Target, a Knr4/Smi1-like domain-containing protein (possibly just one domain of it): MELTNDLYQLLKETNGIEGEYGDFIWSASKIKTENMNMRNIADFKDLYMPFDCLLFFADGGDGDLFGYSILNGIVQRDDIYVWNHENDSRTWVAPSLEIFMEWWKSGKITI

Starting binder, a 112-residue nanobody: EVQLVESGGGLVQAGGSLRLSCVASGIGASLNFMAWYRQPPGNERDWVATIVRRGTSYADSVKGRFTVSRDNAKNTLYLQMNSLEPEDTATYYCWDFSKRIWGQGTLVTVSS

Structure prediction before any mutation:
């Protein structure tokens, strides 16, 4: 999996950011591990559509995950989506990592 | 600060039944995104069942024999285990996907 330049630069500086109930922005190693888990885990079989379309990198603290969209096996856009665990929706939340972090911090993103 | 406590484990004969409970407590406790796992002696932890608001899912090895359910008034998650087999012997854990916490486990021993 290939990280966006913005996420790569953030991880070089901080390698993750903690939230209220654990990691908010995941470390590079956690991003790899969690995405492998979500793609290969049977625990959600028949409950959710496949997760191949998203590269998760952040946890909303309530079971919802944030990620970039994947097209043709790579991240091609800077837009950030949220996966909602209650209804399996995959909806746009921010146009870039910088704006995502700004809007999350200010409370503009509600999940 | 959310805690999960399992109970109901014990010794049971093959073909028997057992119901496990997992009580969630603490501020923010909920049962909306939960699972049961089990760890057979000397082995890795295996997935058993998941319950979310939209439905339930089961490992093939327990499908049709085990039923996960919840009672929100009691903040309790249940695992009803029927037609138990010796291969079901394990420590059973509940897991909260939202808070990313485990319970302490409850031992189930199925004798032939």
């Amino acid at each position: 999996m290939e990280l966006t330049n913005d996420l790569y630069q953030l991880l070089k500086e901080t390698n993750g950011i903690e939230g209220e109930y654990g990691d908010f922005i995941w470390s590079a190693s956690k991003i790899k591990t969690e995405n492998m888990n979500m793609r290969n885990i049977a625990d959600f079989k028949d409950l959710y559509m496949p997760f191949d379309c998203l590269l998760f990198f952040a946890d909303g603290g309530d079971g919802d995950l944030f990620g970039y969209s994947i097209l043709n096996g790579i991240v091609q856009r800077d837009d950030i989506y949220v996966w909602n665990h209650e209804n399996d929706s995959r909806t746009w939340v921010a146009p870039s990592l910088e704006i995502f972090m700004e809007w999350w911090k200010s409370g503009k993103i509600t999940i | 600060e959310v805690q999960l406590v399992e109970s109901g484990g014990g010794l049971v004969q093959a073909g028997g039944s057992l119901r496990l409970s997992c009580v969630a407590s603490g501020i923010g406790a909920s049962l909306n995104f939960m699972a049961w796992y089990r760890q057979p002696p000397g082995n890795e932890r295996d997935w058993v069942a998941t319950i979310v608001r939209r439905g339930t899912s089961y490992a093939d090895s327990v499908k049709g024999r085990f039923t996960v359910s919840r009672d929100n008034a009691k903040n309790t998650l249940y695992l009803q285990m029927n037609s138990l087999e010796p291969e079901d012997t394990a420590t059973y854990y509940c897991w909260d996907f939202s808070k990313r916490i485990w319970g302490q486990g409850t031992l189930v021993t199925v004798s032939s």

The site combined a mostly helical stretch of the target, including Asp43, Phe44 and Leu47, with nearby strands and loops bearing Asp59, Asp62, His85 and Glu86. It was acidic overall, with hydrophobic side chains among the charges, and the nanobody met it with all three CDRs plus framework residues Tyr37 and Trp47. Numbering is sequential along each chain and follows no antibody scheme. All structures and outcomes here were computed, and none was measured in a lab. Each step made one edit to the working design, the best so far, and was compared with it.

The first edit was Phe97 to Ile, in CDR3, where the ring had packed against target Phe44. The variant ranked far lower, and no reliable binding pose emerged. Ile is hydrophobic too, but it is shorter and branches close to the backbone, so it probably could not reproduce the fit between two aromatic rings.

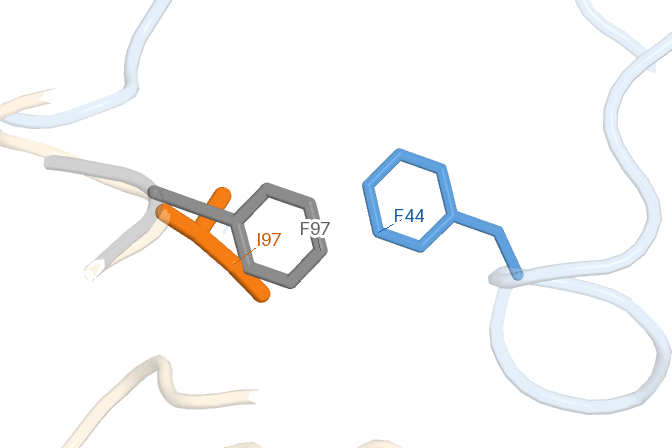
Phe97 to Ile, overlaid on the earlier pose near target Phe44, with the old side chain gray, the new one orange and target residues blue. Throughout, dashed lines are the polar contacts of just the one model drawn; the description keeps to bonds found in a majority of the models.

Arg100 to Gln altered a CDR3 residue that formed a salt bridge with target Asp59. This was a poorer predicted binder, with an uncertain placement on the target. Gln can donate hydrogen bonds but has no charge, and the attraction to the carboxylate was likely missed.

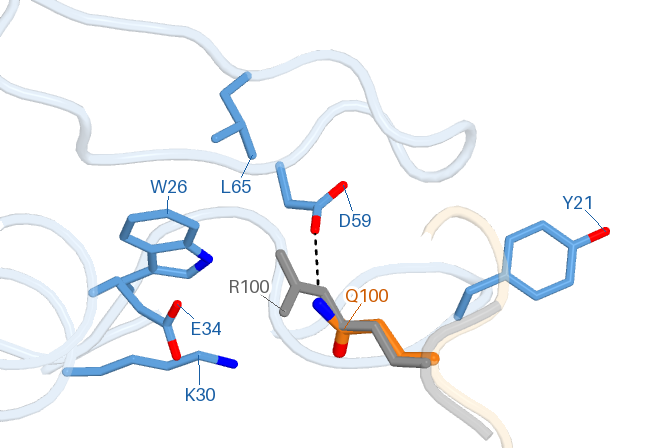
Arg100 to Gln, with target Trp26, Lys30, Glu34 and Asp59.

In CDR2, Arg53 to Lys changed the residue that lay against target Glu86 and formed a salt bridge with it. The edit was predicted to be advantageous, and it entered the working design. Lys kept both interactions. Elsewhere, binder Phe33 gained contact with target Trp83, while binder Thr50 lost contact with target Phe44. The slimmer cation may have let the nanobody settle a little differently.

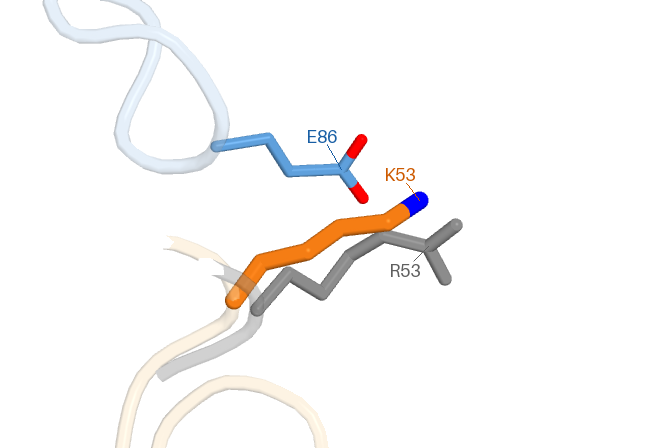
Arg53 to Lys, beside target Glu86.

Next door, Arg54 to Tyr replaced a side chain that packed on target Tyr48 and hydrogen-bonded to the backbone of Leu47 and Asn87. The result was expected to be a weaker binder. Tyr only grazed target Glu86, presumably because a rigid ring with one hydroxyl could not reach the backbone carbonyls as the flexible Arg had.

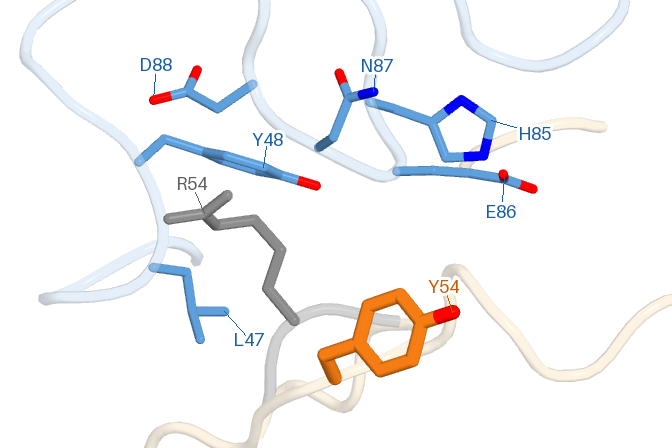
Arg54 to Tyr, with target Leu47, Tyr48, Glu86 and Asn87.

Ser57 to Ala removed a CDR2 hydroxyl. The Ser had rested on target Leu47 and hydrogen-bonded to the backbone of Lys45. The variant was predicted to bind much more weakly and could not be placed with confidence. The hydroxyl may have helped position this edge of CDR2, whether through that bond or by shaping the loop itself.

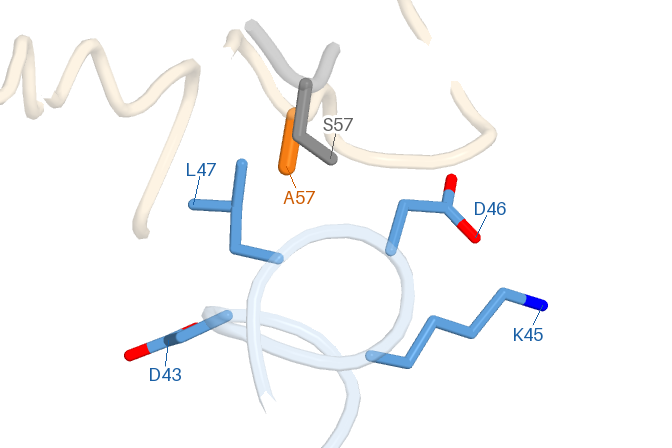
Ser57 to Ala, near target Lys45 and Leu47.

Phe33 to Trp enlarged a CDR1 ring that sat among target Phe44, Tyr48, Gly63, Trp83 and His85. It ranked far below the working design, with no dependable pose. The likely problem was size, since a pocket that fits Phe closely may have no room for an indole.

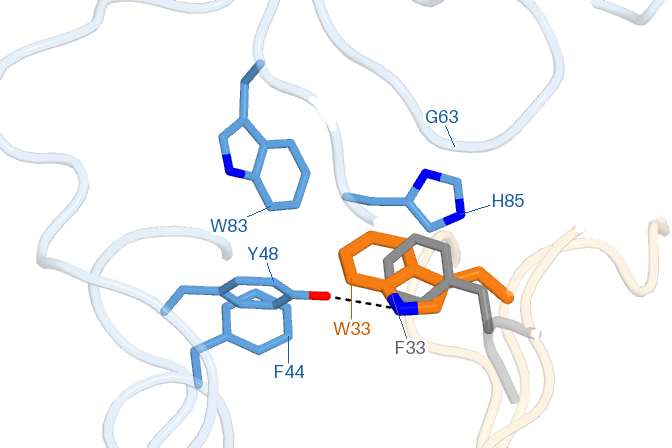
Phe33 to Trp, with target Phe44, Tyr48, Gly63, Trp83 and His85.

Lys53 to Asn put a short, neutral amide in place of the side chain paired with target Glu86. The prediction was that this would be highly damaging, and the complex was left poorly defined. Arg and Lys had both supplied the reach and charge for a salt bridge, so losing those seems the simplest explanation.

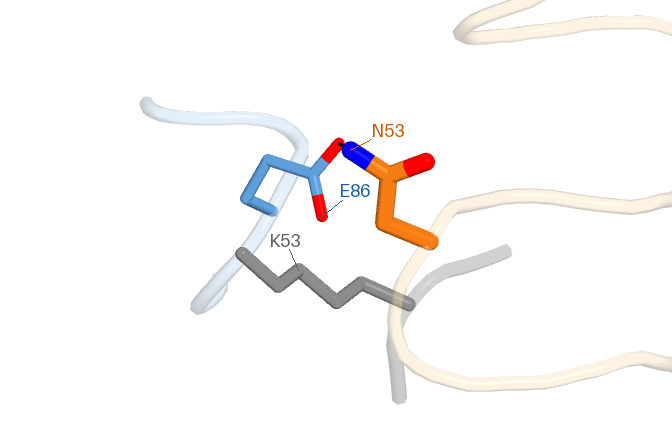
Lys53 to Asn, beside target Glu86.

Phe97 to Tyr added a hydroxyl to the ring that leaned on target Phe44. This variant was predicted to bind more tightly and became the working design. Tyr kept the Phe44 contact, and also packed against and hydrogen-bonded to target Asp43. Keeping the ring while adding a donor for a nearby acid probably explains the gain.

Some contacts went at the same time. Binder Tyr37 stopped packing on Asp43, and binder Thr50 and Ser57 lost their hydrogen bonds to the target backbone. The Ser57 bond was therefore dispensable in this setting, which makes it an incomplete explanation for the Ala result.

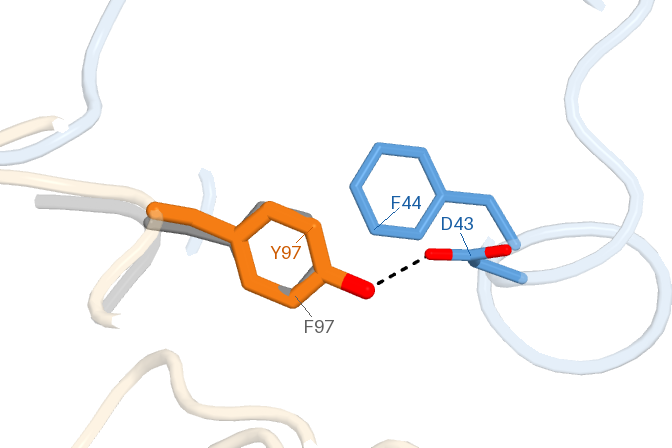
Phe97 to Tyr, with target Asp43 and Phe44.

Phe33 to Lys introduced a charge where the ring now touched target Phe44, Gly63, Trp83 and His85. It made a much poorer predicted binder, for which no convincing pose was found. Despite the acids nearby, the immediate surroundings were largely aromatic, and Lys would probably fill them badly while paying to shed its water.

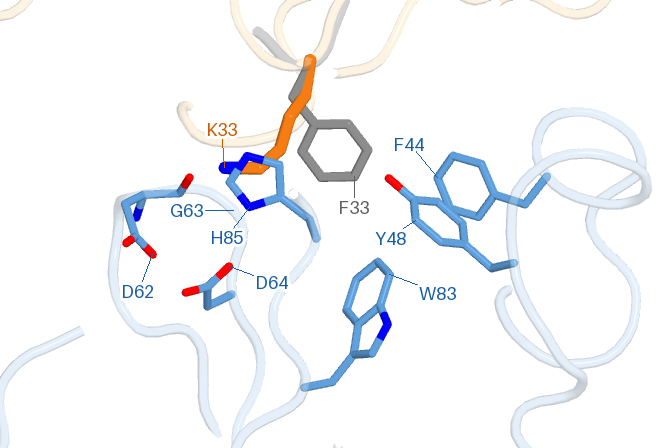
Phe33 to Lys, overlaid on the earlier pose, with target Phe44, Asp62, Gly63, Trp83 and His85.

Thr50 to Ile made a CDR2 residue that packed on target Leu47 larger and more hydrophobic. The variant ranked much lower, and its binding mode was unresolved. Ile looks like a natural partner for Leu, but the extra bulk may not have fitted, or the Thr hydroxyl may have had a structural role.

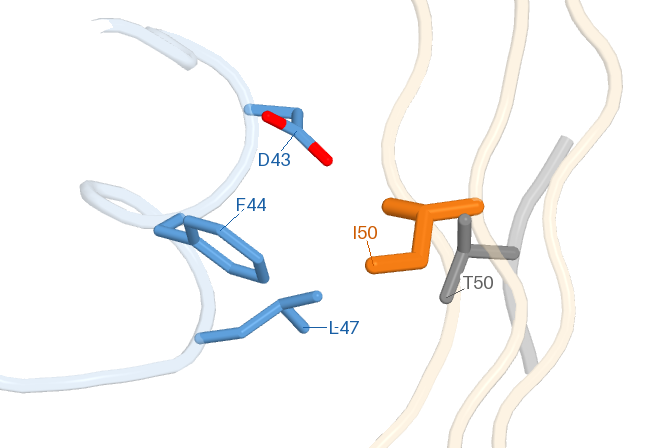
Thr50 to Ile, with target Asp43, Phe44 and Leu47.

Arg100 to Trp came next. By then the Arg formed salt bridges with target Glu34 and Asp59, though it also lay near the like charge of Lys30. A far weaker binder was expected from this edit, and no trustworthy pose resulted. As with Gln, the positive charge was gone, and a bulky ring was probably a poor match for the carboxylates as well.

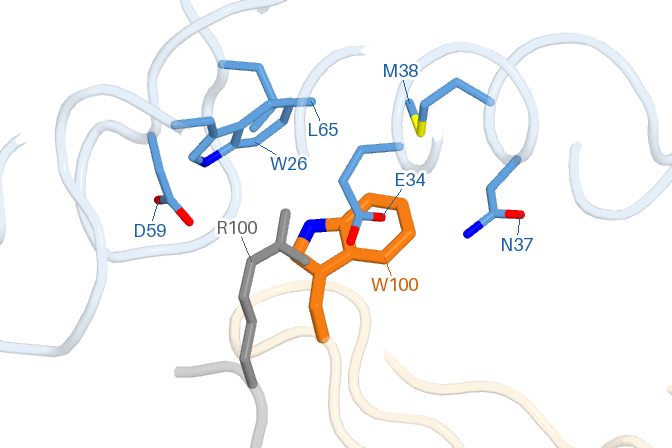
Arg100 to Trp, with target Trp26, Glu34, Met38 and Asp59.

Gly55 to Glu added an acidic side chain to a CDR2 position that only brushed target Leu47. It was predicted to be very damaging, leaving the nanobody without a well-defined position. So slight a contact does not explain that. The loop may need backbone angles that favor Gly, or target Asp46 may have repelled the new charge.

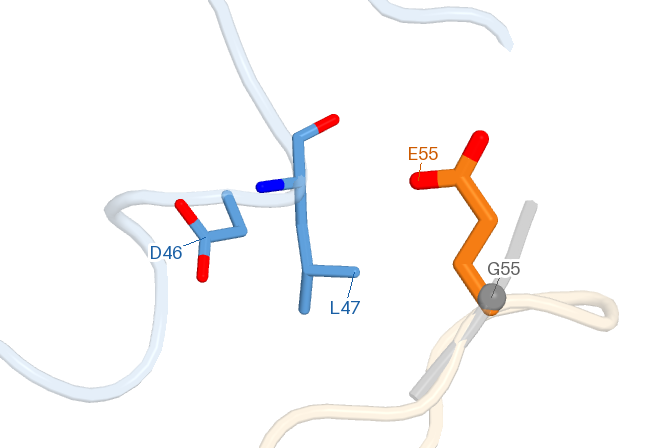
Gly55 to Glu, overlaid on the earlier pose, near target Asp46 and Leu47.

Tyr97 to Thr kept a hydroxyl but removed the ring that packed on target Asp43 and Phe44 and carried the hydrogen bond to Asp43. This ranked far lower, with no credible pose. On so short a side chain, the hydroxyl probably could not reach Asp43, and little remained to cover Phe44.

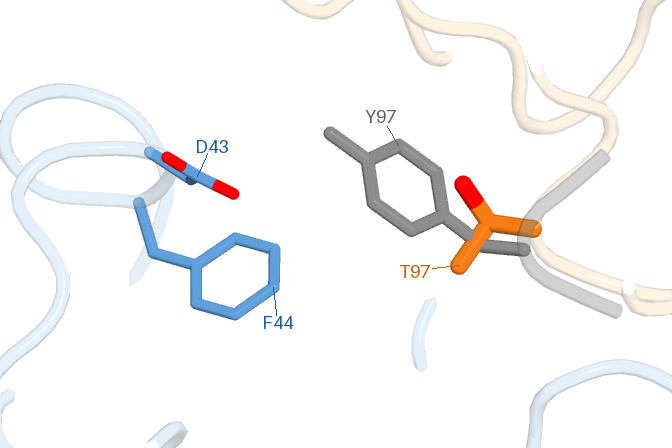
Tyr97 to Thr, with target Asp43 and Phe44.

Tyr97 to Val offered a small nonpolar group in place of those same contacts. Predicted binding was much weaker, and the pose was again uncertain. Taken together, Ile, Thr and Val suggested that this position needed the reach and flat face of an aromatic ring, although all three also branch near the backbone, which may have contributed.

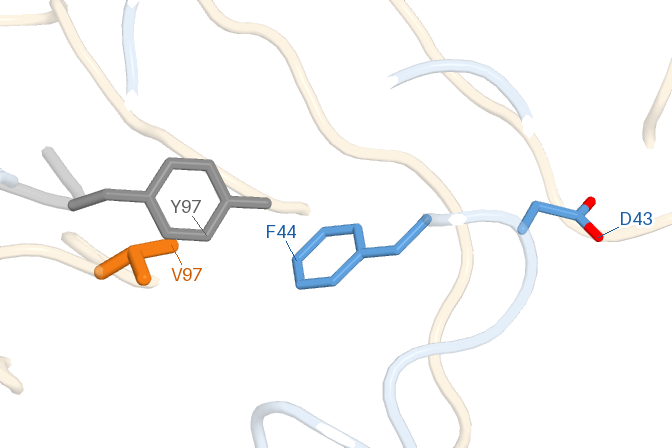
Tyr97 to Val, with target Asp43 and Phe44.

Thr50 to His placed a polar ring where Thr touched target Leu47. The variant was expected to be a much weaker binder and gave no settled arrangement of the two proteins. His can hydrogen-bond as Thr does, so its greater size was the more likely obstacle.

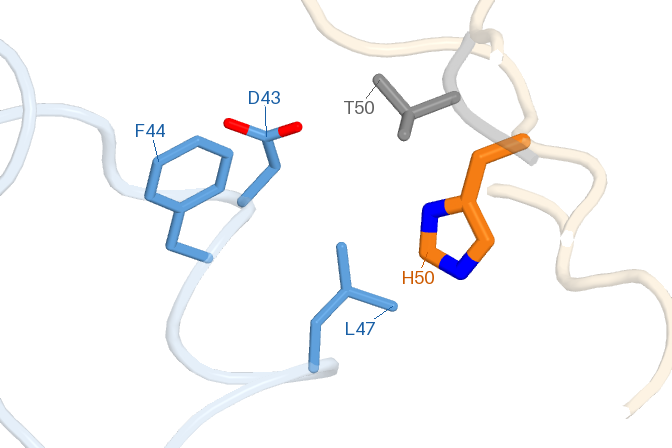
Thr50 to His, with target Asp43, Phe44 and Leu47.

Thr50 to Arg swapped the same Leu47 contact for a long, positive side chain, not far from target Asp43. It ranked well below the working design, without a reliable pose. Any attraction to the acid was apparently outweighed by the difficulty of fitting a large charged group into this spot.

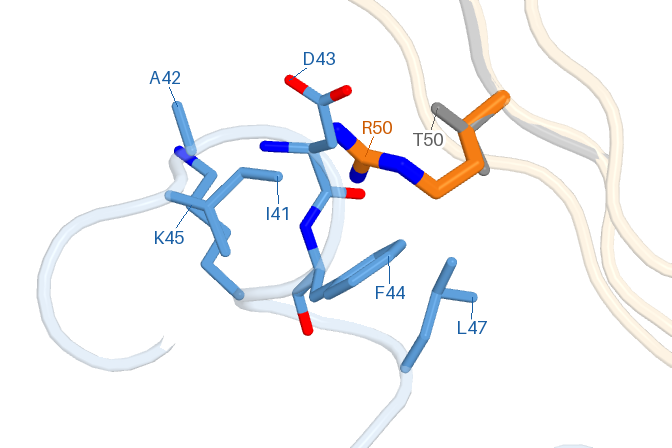
Thr50 to Arg, overlaid on the earlier pose, with target Asp43, Phe44, Lys45 and Leu47.

In CDR3, Lys99 to Ser shortened a residue that hydrogen-bonded to the backbone of target Gly61. The edit was predicted to be tolerated, ranking about level, and the working design kept Lys. Ser made no consistent contact with the target. The Gly61 bond therefore seemed to add little, perhaps because water could readily replace it.

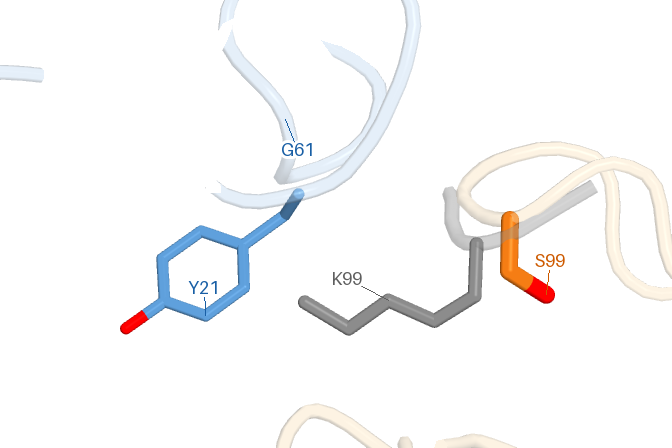
Lys99 to Ser, near target Tyr21 and Gly61.

Thr50 to Leu tried a hydrophobic side chain that branches farther out, again in place of the Thr against target Leu47. This was a far poorer predicted binder, and its orientation remained unclear. Ile, His, Arg and Leu differ widely in chemistry but are all larger than Thr, which points to limited space. They also all lack its hydroxyl, so the two explanations could not be separated.

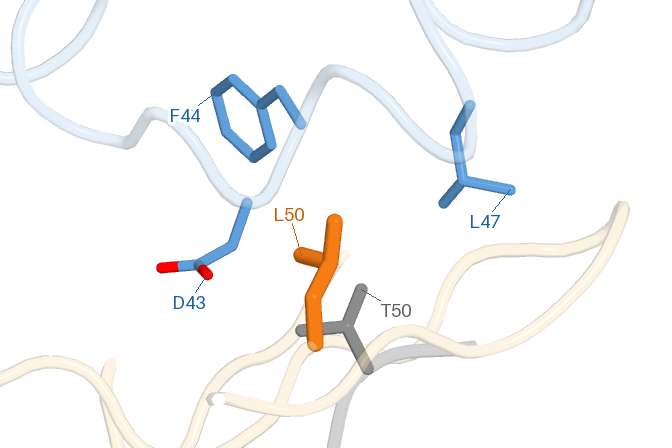
Thr50 to Leu, with target Asp43, Phe44 and Leu47.

Ser98 to Ala removed a hydroxyl from a CDR3 residue that packed on target Asp62 and hydrogen-bonded to its backbone. The variant ranked higher and was adopted as the working design. Ala kept the packing without the hydrogen bond. The contacts alone do not explain the gain, but that bond may not have repaid the cost of taking the hydroxyl out of water.

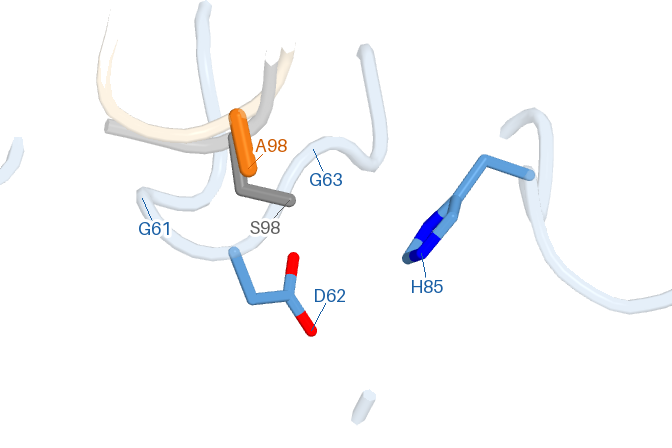
Ser98 to Ala, with target Gly61, Asp62, Gly63 and His85.

The best design overall carried Arg53 to Lys, Phe97 to Tyr and Ser98 to Ala. It ranked far higher than the starting nanobody, though its predicted interface was only moderately confident.

Final binder: EVQLVESGGGLVQAGGSLRLSCVASGIGASLNFMAWYRQPPGNERDWVATIVKRGTSYADSVKGRFTVSRDNAKNTLYLQMNSLEPEDTATYYCWDYAKRIWGQGTLVTVSS

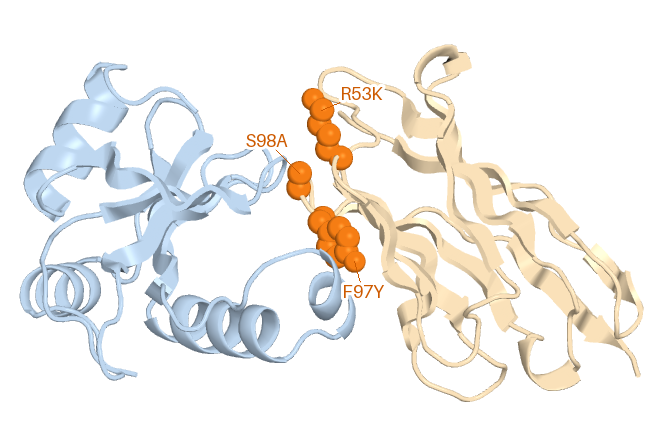
The whole final complex, with the target pale blue, the binder pale orange and the side chains that differ from the start as orange spheres.

For this target, the predictions favored closely fitted aromatic rings around its Phe44. Binder position 33 did best as Phe, in the pocket shared with target Tyr48, Gly63, Trp83 and His85. Position 97 did best as Tyr, which both covered Phe44 and hydrogen-bonded to Asp43. Framework Tyr37 and Trp47 also met Asp43 in the final model, but neither was varied.

Around that core, the predictions favored long, positive binder side chains: Lys53 for target Glu86, Arg100 for the Glu34 and Asp59 patch, and Arg54 for Tyr48 and the Asn87 backbone. Small residues were preferred elsewhere, with Thr50, Gly55 and Ser57 near target Leu47 and Ala98 against Asp62. Position 99 appeared more forgiving, accepting Lys or Ser.

By the same predictions, the things to avoid were a bigger ring or a charge at 33, short branched residues at 97, extra bulk at 50, an acid at 55, Ala at 57, and loss of the positive side chains at 53, 54 or 100.